# Design review: a minibinder against a Micrococcales helix-turn-helix protein

The target is a helix-turn-helix protein from Micrococcales, or possibly one domain of it. The binder is a 64-residue miniprotein built on two helices.

Target sequence: MRGIAVERSPEGSFAARLREERRRRGLSQAEVAERLSARLEVTIDKSALARMERGERSIRLNEAVALAEILQVTLLRLVGESGDGPNARVRRALDELENAEVLLRAATEEVERRGAQVEEARARLAEVENRELAEDLRAEQ

Starting binder: HSKRKSVRRQIKELEKEIYKLYDYINAGDMEGFEEARERIIEKIPELRIQILKMYFNGEEDEED

Modelled complex:
Amino acid sequence: MRGIAVERSPEGSFAARLREERRRRGLSQAEVAERLSARLEVTIDKSALARMERGERSIRLNEAVALAEILQVTLLRLVGESGDGPNARVRRALDELENAEVLLRAATEEVERRGAQVEEARARLAEVENRELAEDLRAEQ
Amino acid sequence: HSKRKSVRRQIKELEKEIYKLYDYINAGDMEGFEEARERIIEKIPELRIQILKMYFNGEEDEED
């Protein structure tokens, strides 16, 4: 039988990543199907799981979430971050959302920076007020 | 018109909301800043779920 590297070929889709992670955990298709059925309270047999792994059966979002939990990996690891299977629009949308998170962090940091500037200005104002007090005492002349 | 907006359009609107945070910062309106920031934070996981639905359900983004 061929080694694990062949299963990461350009056909690397969710189905291929599912199979890879299942095999890495040492779980049979029947075991995963049984745990999936229990979590979703429906019947999903070994044959259905085998079809999922071959890309011959659609995988619903709730099934994908449960599979990630069973395999103890993040859902994003199963979706794939490479160009070997996932919808390019999905990857681009995820990248755009991550960029928005960076922009949000930058705005938050700007608040912190301006807060530091305000504290510095307040200290300078206190110095001016002390000088004006000294001038008031002198101006009594 | 449809209440459904594409995921990419929704992300662009989120970016506009984030840039609007600077209006609150410049005005010194920290209460408005925090309220707007919390709304933005709440939308991020919702958008992530919509993106994943595009992948698993095979649904096309309506604006594509």

The site follows a long target helix, where nonpolar V90, A93, L94, L97, A100, L103, L104, A107 and V111 lie among charged E96, E101, E110 and R114. An adjoining patch includes target F14, L61, L75 and V79.

Every structure here, and every gain, loss or tie, is a computational estimate rather than a measurement. Each mutant is compared with the baseline, the best design up to that point. Substitutions are always in the binder, and the residues they contact belong to the target.

## 1. F33Y+I44M+R48I+I51V

All these positions lie on binder helix 2. F33 touches V111, I44 meets L97 and E101, R48 rests on L97 while forming a salt bridge with E101, and I51 sits among V90, A93, L94 and L97.

The mutant is a far poorer predicted binder, with no reliable placement on the target. Removing the charge at 48 and shortening 51 are plausible causes, though neither is tested alone.

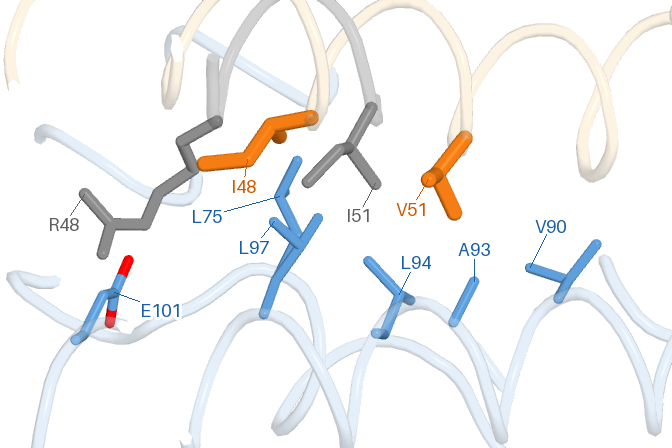
I51V and R48I near target V90, A93, L94, L97 and E101, with old side chains gray, new ones orange and target residues blue. Each close-up shows one of several predicted models, with close polar atoms joined by dashes; the discussion ignores those that don't recur across predictions.

## 2. I25M+F33Y

I25, on helix 1, lies against E110, V111 and R114, and F33 also touches V111.

This pair is computed to be favorable and becomes the baseline. M25 keeps V111 and R114, Y33 keeps V111, and binder E60 loses its salt bridge to R89. These contacts do not explain the gain, but F33Y alone now seems an unlikely cause of mutant 1's decline.

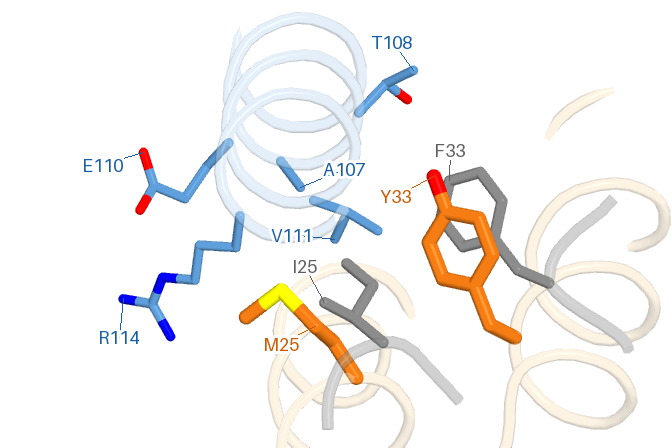
I25M and F33Y beside target E110, V111 and R114.

## 3. L21K+L47K+L52M+Y55F

L21 contacts A107, L47 contacts L97, and L52 reaches L61 and L75. Y55 nestles among P10, F14, V79, N87 and V90, hydrogen bonding to the backbone of F14 and V79.

The combination is computed to be strongly unfavorable, and no trustworthy complex emerges. Lysines facing nonpolar surface probably pay a heavy price for shedding water, although the other substitutions may contribute.

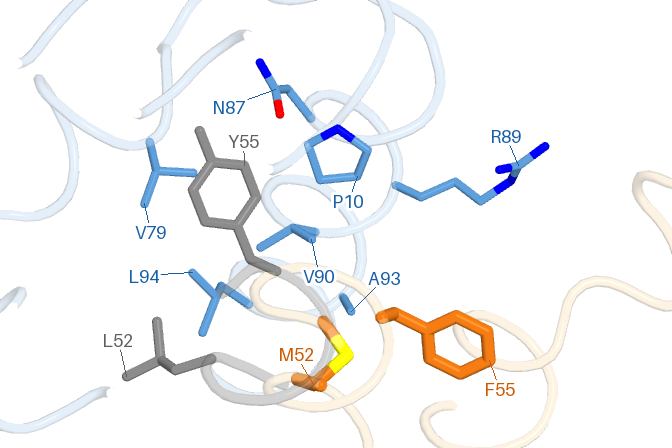
Y55F and L52M, overlaid on the baseline pose, near target P10, V79, V90 and L94.

## 4. I11F+E15Y+L52V+Y55V

On helix 1, I11 covers A93, E96 and L97, and E15 touches L103. On helix 2, L52 and Y55 occupy the patch around target F14, L61, L75 and V79.

Predicted binding is essentially unchanged, so the baseline stays. V52 loses steady contact and V55 retains only V90. However, binder F11 keeps the isoleucine's partners, while Y15 touches A100 and hydrogen bonds to N99 and the backbone of E96 and A100. Gains on helix 1 may offset losses on helix 2.

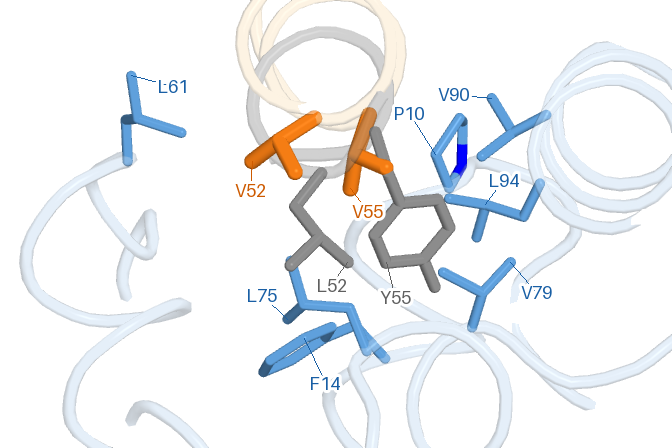
Y55V and L52V near target F14, L61, L75, V79 and V90.

## 5. Y33Q+I40V+R48N+N57Q

Y33 touches V111, I40 touches L104, and R48 engages L97 and E101. N57 has no consistent partner.

The result is a much poorer predicted binder. Q33 and V40 keep their positions' contacts and Q57 grazes L61, but N48 hardly reaches L94, L97 or E101. A short, neutral side chain at 48 gives up both packing and charge pairing, the likeliest explanation.

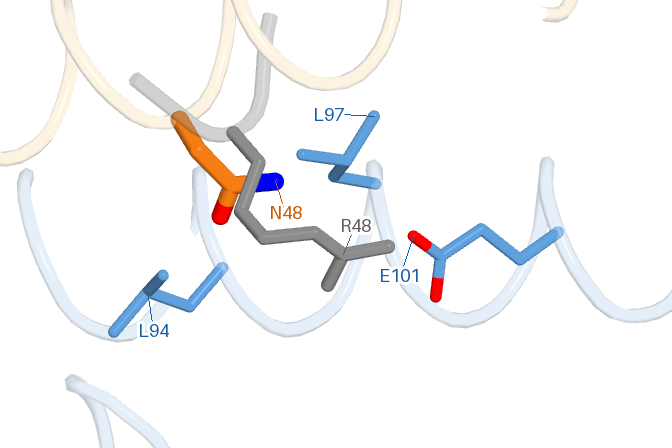
R48N facing target L94, L97 and E101.

## 6. N26D+I49V

N26, at the end of helix 1, hydrogen bonds to R114, while I49 only brushes L61.

The computed effect is neutral, and neither substitution is kept. D26 forms a salt bridge with R114, and V49 remains marginal. A charge pair at the edge of the site, probably exposed to water, may offer little over the existing hydrogen bond.

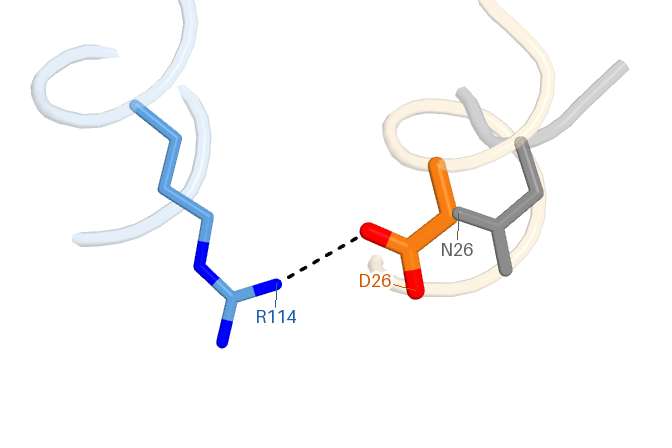
N26D beside target R114.

## 7. I51K+L52M

I51 fills the space among V90, A93, L94 and L97, and its neighbor L52 touches L61 and L75.

This mutant is computed to be highly unfavorable, with no dependable binding pose. Burying a lysine in that nonpolar pocket is the natural suspect. L52M also appears in mutant 3, however, so it cannot be cleared.

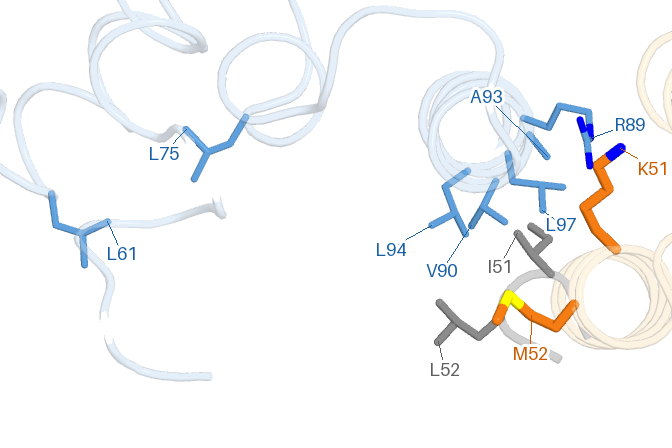
I51K and L52M near target L61, L75, V90, A93, L94 and L97.

## 8. E15V+E38S+R48K+K53R

E15 touches L103, and R48 lies on L97 while pairing with E101. Neither E38 nor K53 contacts the target steadily in this baseline.

The mutant is a far better predicted binder, and all its substitutions carry forward. V15 covers both A100 and L103. K48 preserves the L97 contact and E101 salt bridge while adding V65 and L75, R53 reaches L61, and S38 stays off the interface. Binder I49 also gains L61 and N62, and F56 gains P10, though L52 leaves L61.

Valine plausibly suits its nonpolar neighbors better than glutamate, and helix 2 seems to settle more fully onto the adjoining patch. The credit belongs to the set.

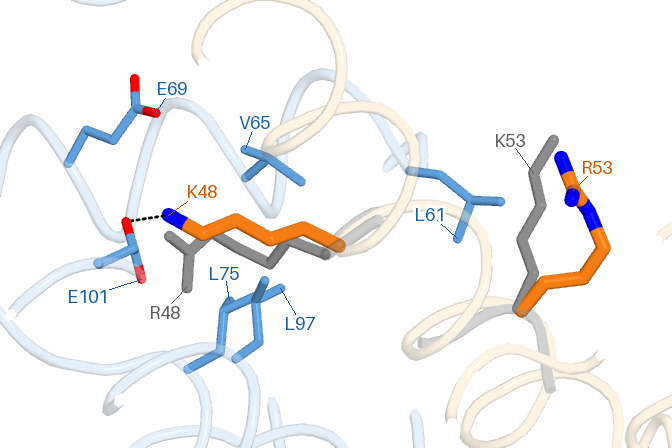
R48K and K53R near target L61, V65, L75, L97 and E101, with the old binder overlaid on the new pose.

## 9. I18R+F56Y

I18, midway along helix 1, covers A100, L103 and L104. F56 rests against target P10, E11, F14 and L61.

Together these substitutions are computed to be very unfavorable. R18 shifts to L103 and A107, and Y56 keeps only P10 and E11. Binder V15 and Y19 lose L103, and Y22 loses its hydrogen bond to the A107 backbone. Adding polarity at both hydrophobic contacts probably disturbs the fit.

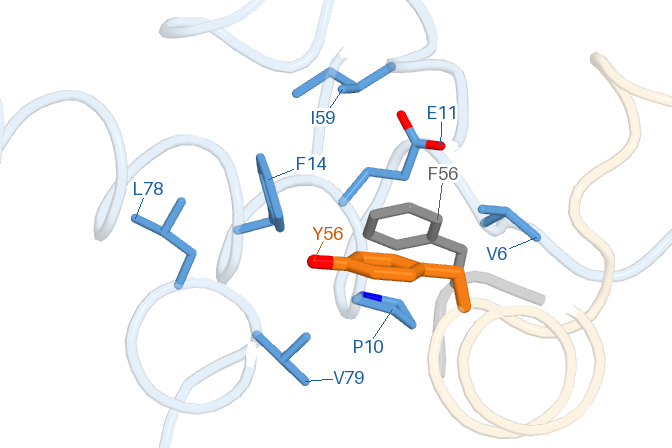
F56Y near target P10, E11 and F14.

## 10. Y55F+F56M

In this baseline, Y55 hydrogen bonds to the P10 backbone and contacts P10, F14, V79, N87 and V90. F56 spans target P10, E11, F14 and L61.

A poorer predicted binder results. F55 preserves the packing but cannot make the hydrogen bond, and M56 merely skims target E11, F14 and I59. Losing the hydroxyl at 55, the flat ring at 56, or both could account for it.

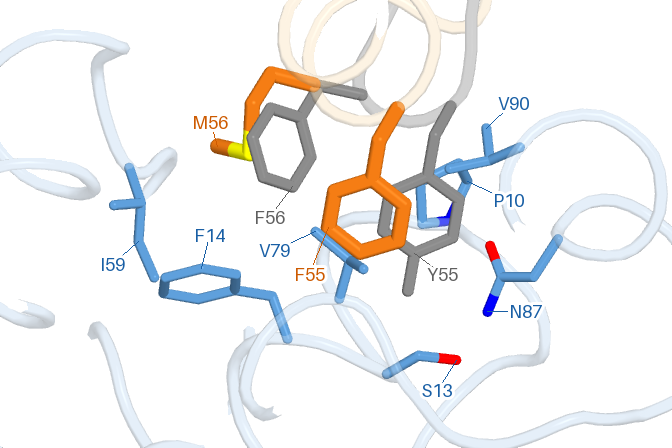
Y55F and F56M near target P10, F14, I59, V79 and V90.

## 11. I18M+E60Q

I18 sits on A100, L103 and L104. E60, in the loop after helix 2, forms a salt bridge with R89 in the current baseline.

The change is computed to be unfavorable. M18 keeps the same partners, whereas Q60 only grazes N87 and R89. The lost charge pair may matter, as may methionine's greater flexibility compared with branched isoleucine.

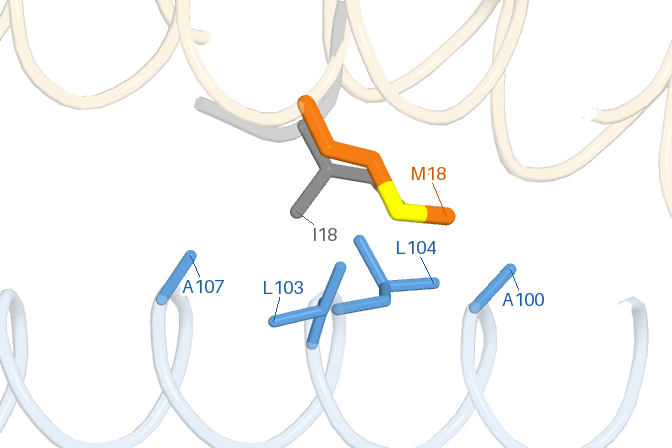
I18M against target A100, L103 and L104.

## 12. Y22V+Y55F+E60D+D61E

Y22 lies on A107 and E110 and hydrogen bonds to the A107 backbone, while Y55 bonds to the P10 backbone. Binder E60 pairs with R89, which binder D61 just brushes.

This mutant is a poorer predicted binder than the baseline. D60 maintains the salt bridge and E61 remains peripheral. V22 makes only glancing contacts, and F55 loses N87 along with the hydrogen bond. The tyrosine substitutions therefore look more costly than the acidic swaps.

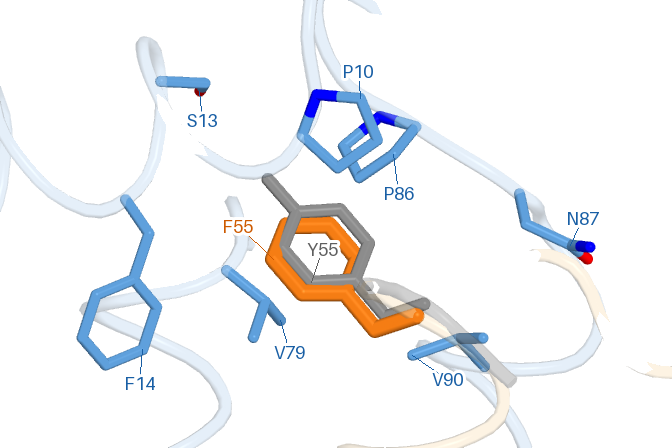
Y55F near target P10, F14, V79, N87 and V90.

## 13. I18F+R37S+R53W+Y55L

I18 contacts A100, L103 and L104, and R37 lightly touches L104 and T108. R53 rests on L61, and Y55 sits between target P10, F14, V79, N87 and V90.

The set is computed to be severely unfavorable, leaving the pose uncertain. Bulky rings at 18 and 53 might crowd the interface, but there are no reliable contacts to check this against.

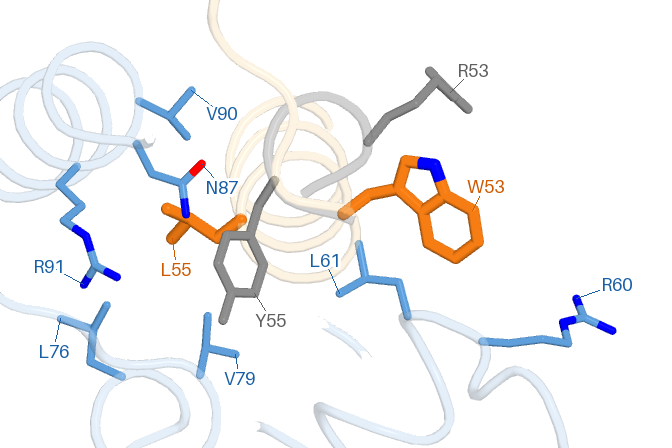
Y55L and R53W near target L61, V79, N87 and V90.

## 14. Y19I+R37A

Y19 leans on L103, while R37 makes only slight contact with L104 and T108.

The outcome is a far poorer predicted binder. Neither new side chain touches the target steadily. Further away, binder K48 loses V65 and L75, and I49 loses L61. The decline is larger than the local contacts suggest, so these long side chains may help position the whole binder.

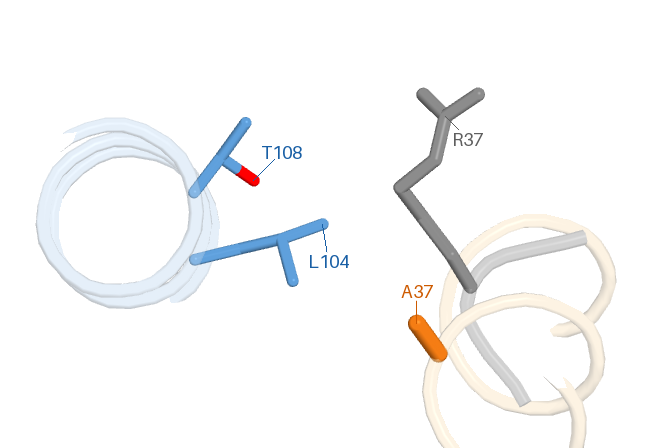
R37A near target L104 and T108.

## 15. Y22R+I49T+I51V+L52I

Y22 engages A107 and E110. On helix 2, I49 touches L61 and N62, I51 fills the pocket between V90 and L97, and L52 meets A64 and L75.

These substitutions are computed to be strongly unfavorable. R22 gains a salt bridge to E110 but loses the backbone hydrogen bond. T49 scarcely reaches L61, V51 loses L97, and I52 trades A64 for L61. Binder V15 also lifts off A100 and L103. The new charge pair apparently cannot compensate for thinner packing.

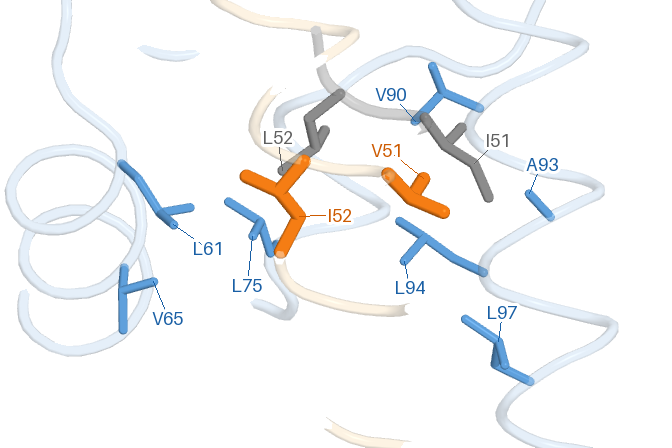
I51V and L52I near target L61, L75, V90, L94 and L97.

## 16. R8E+K48Q+I49H+F56Y

R8 barely meets E96, whereas K48 contacts V65, L75 and L97 and pairs with E101. I49 touches L61 and N62, and F56 covers target P10, E11, F14 and L61.

The mutant is a poorer predicted binder. E8 forms a salt bridge with R89 while binder E60 loses its own, suggesting a mere exchange of partners. Q48 keeps only L97, H49 has no stable contact, and Y56 just grazes L61. Loosening of helix 2 probably explains the decline.

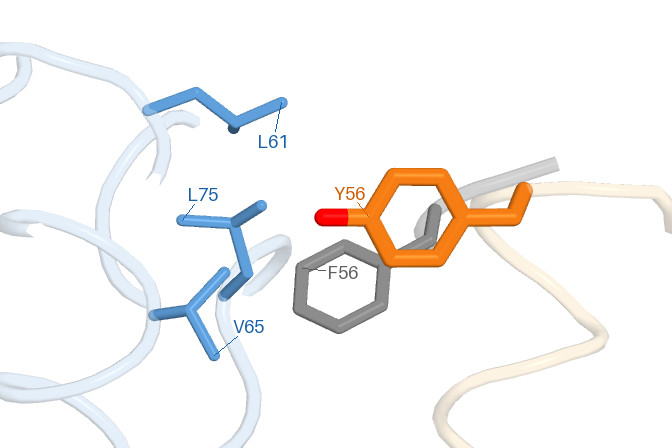
F56Y near target L61, V65 and L75, with the old binder overlaid on the new pose.

## What this target wants from a binder

The best design is mutant 8, which carries E15V+I25M+F33Y+E38S+R48K+K53R relative to the start. It is a far better predicted binder than the starting design, with a confidently modelled interface.

Final binder: HSKRKSVRRQIKELVKEIYKLYDYMNAGDMEGYEEARSRIIEKIPELKIQILRMYFNGEEDEED

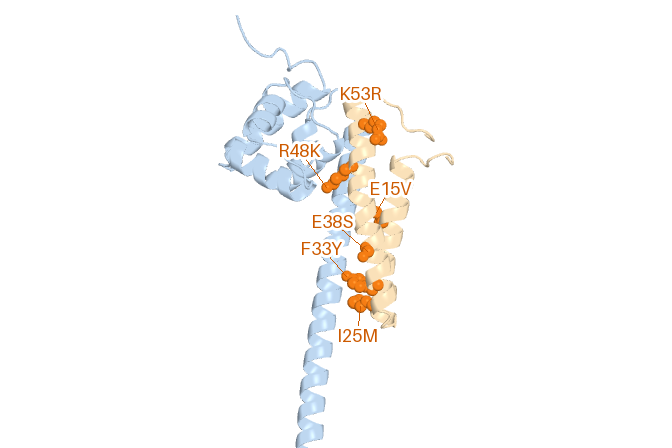
The whole final complex, with the target pale blue, the binder pale orange and side chains that differ from the start as orange spheres.

The predictions favor continuous hydrophobic cover of the long target helix: binder I11, V15 and I18 along A93 to L104, L47 on L97, and I51 in the pocket formed by V90, A93, L94 and L97. Binder Y19 and Y22 extend this surface, with M25 and Y33 around V111.

At binder position 48, they favor a long, positive side chain that crosses L97 and pairs with E101, with lysine in the best design. The adjoining patch is best served by binder I49, L52, R53 and F56, together with Y55, whose hydroxyl can reach target backbone. Valine at 55 is tolerated only in a mutant with new contacts elsewhere. An acidic residue at binder 60 complements R89.

The predictions disfavor charges at nonpolar binder positions 18, 21, 47 and 51, a neutral residue at 48, a smaller one at 51, and replacing F56 or trimming Y19 and R37. New salt bridges at the rim bring no evident gain. Because every mutant combines substitutions, these preferences remain inferences, strongest where the same pattern recurs.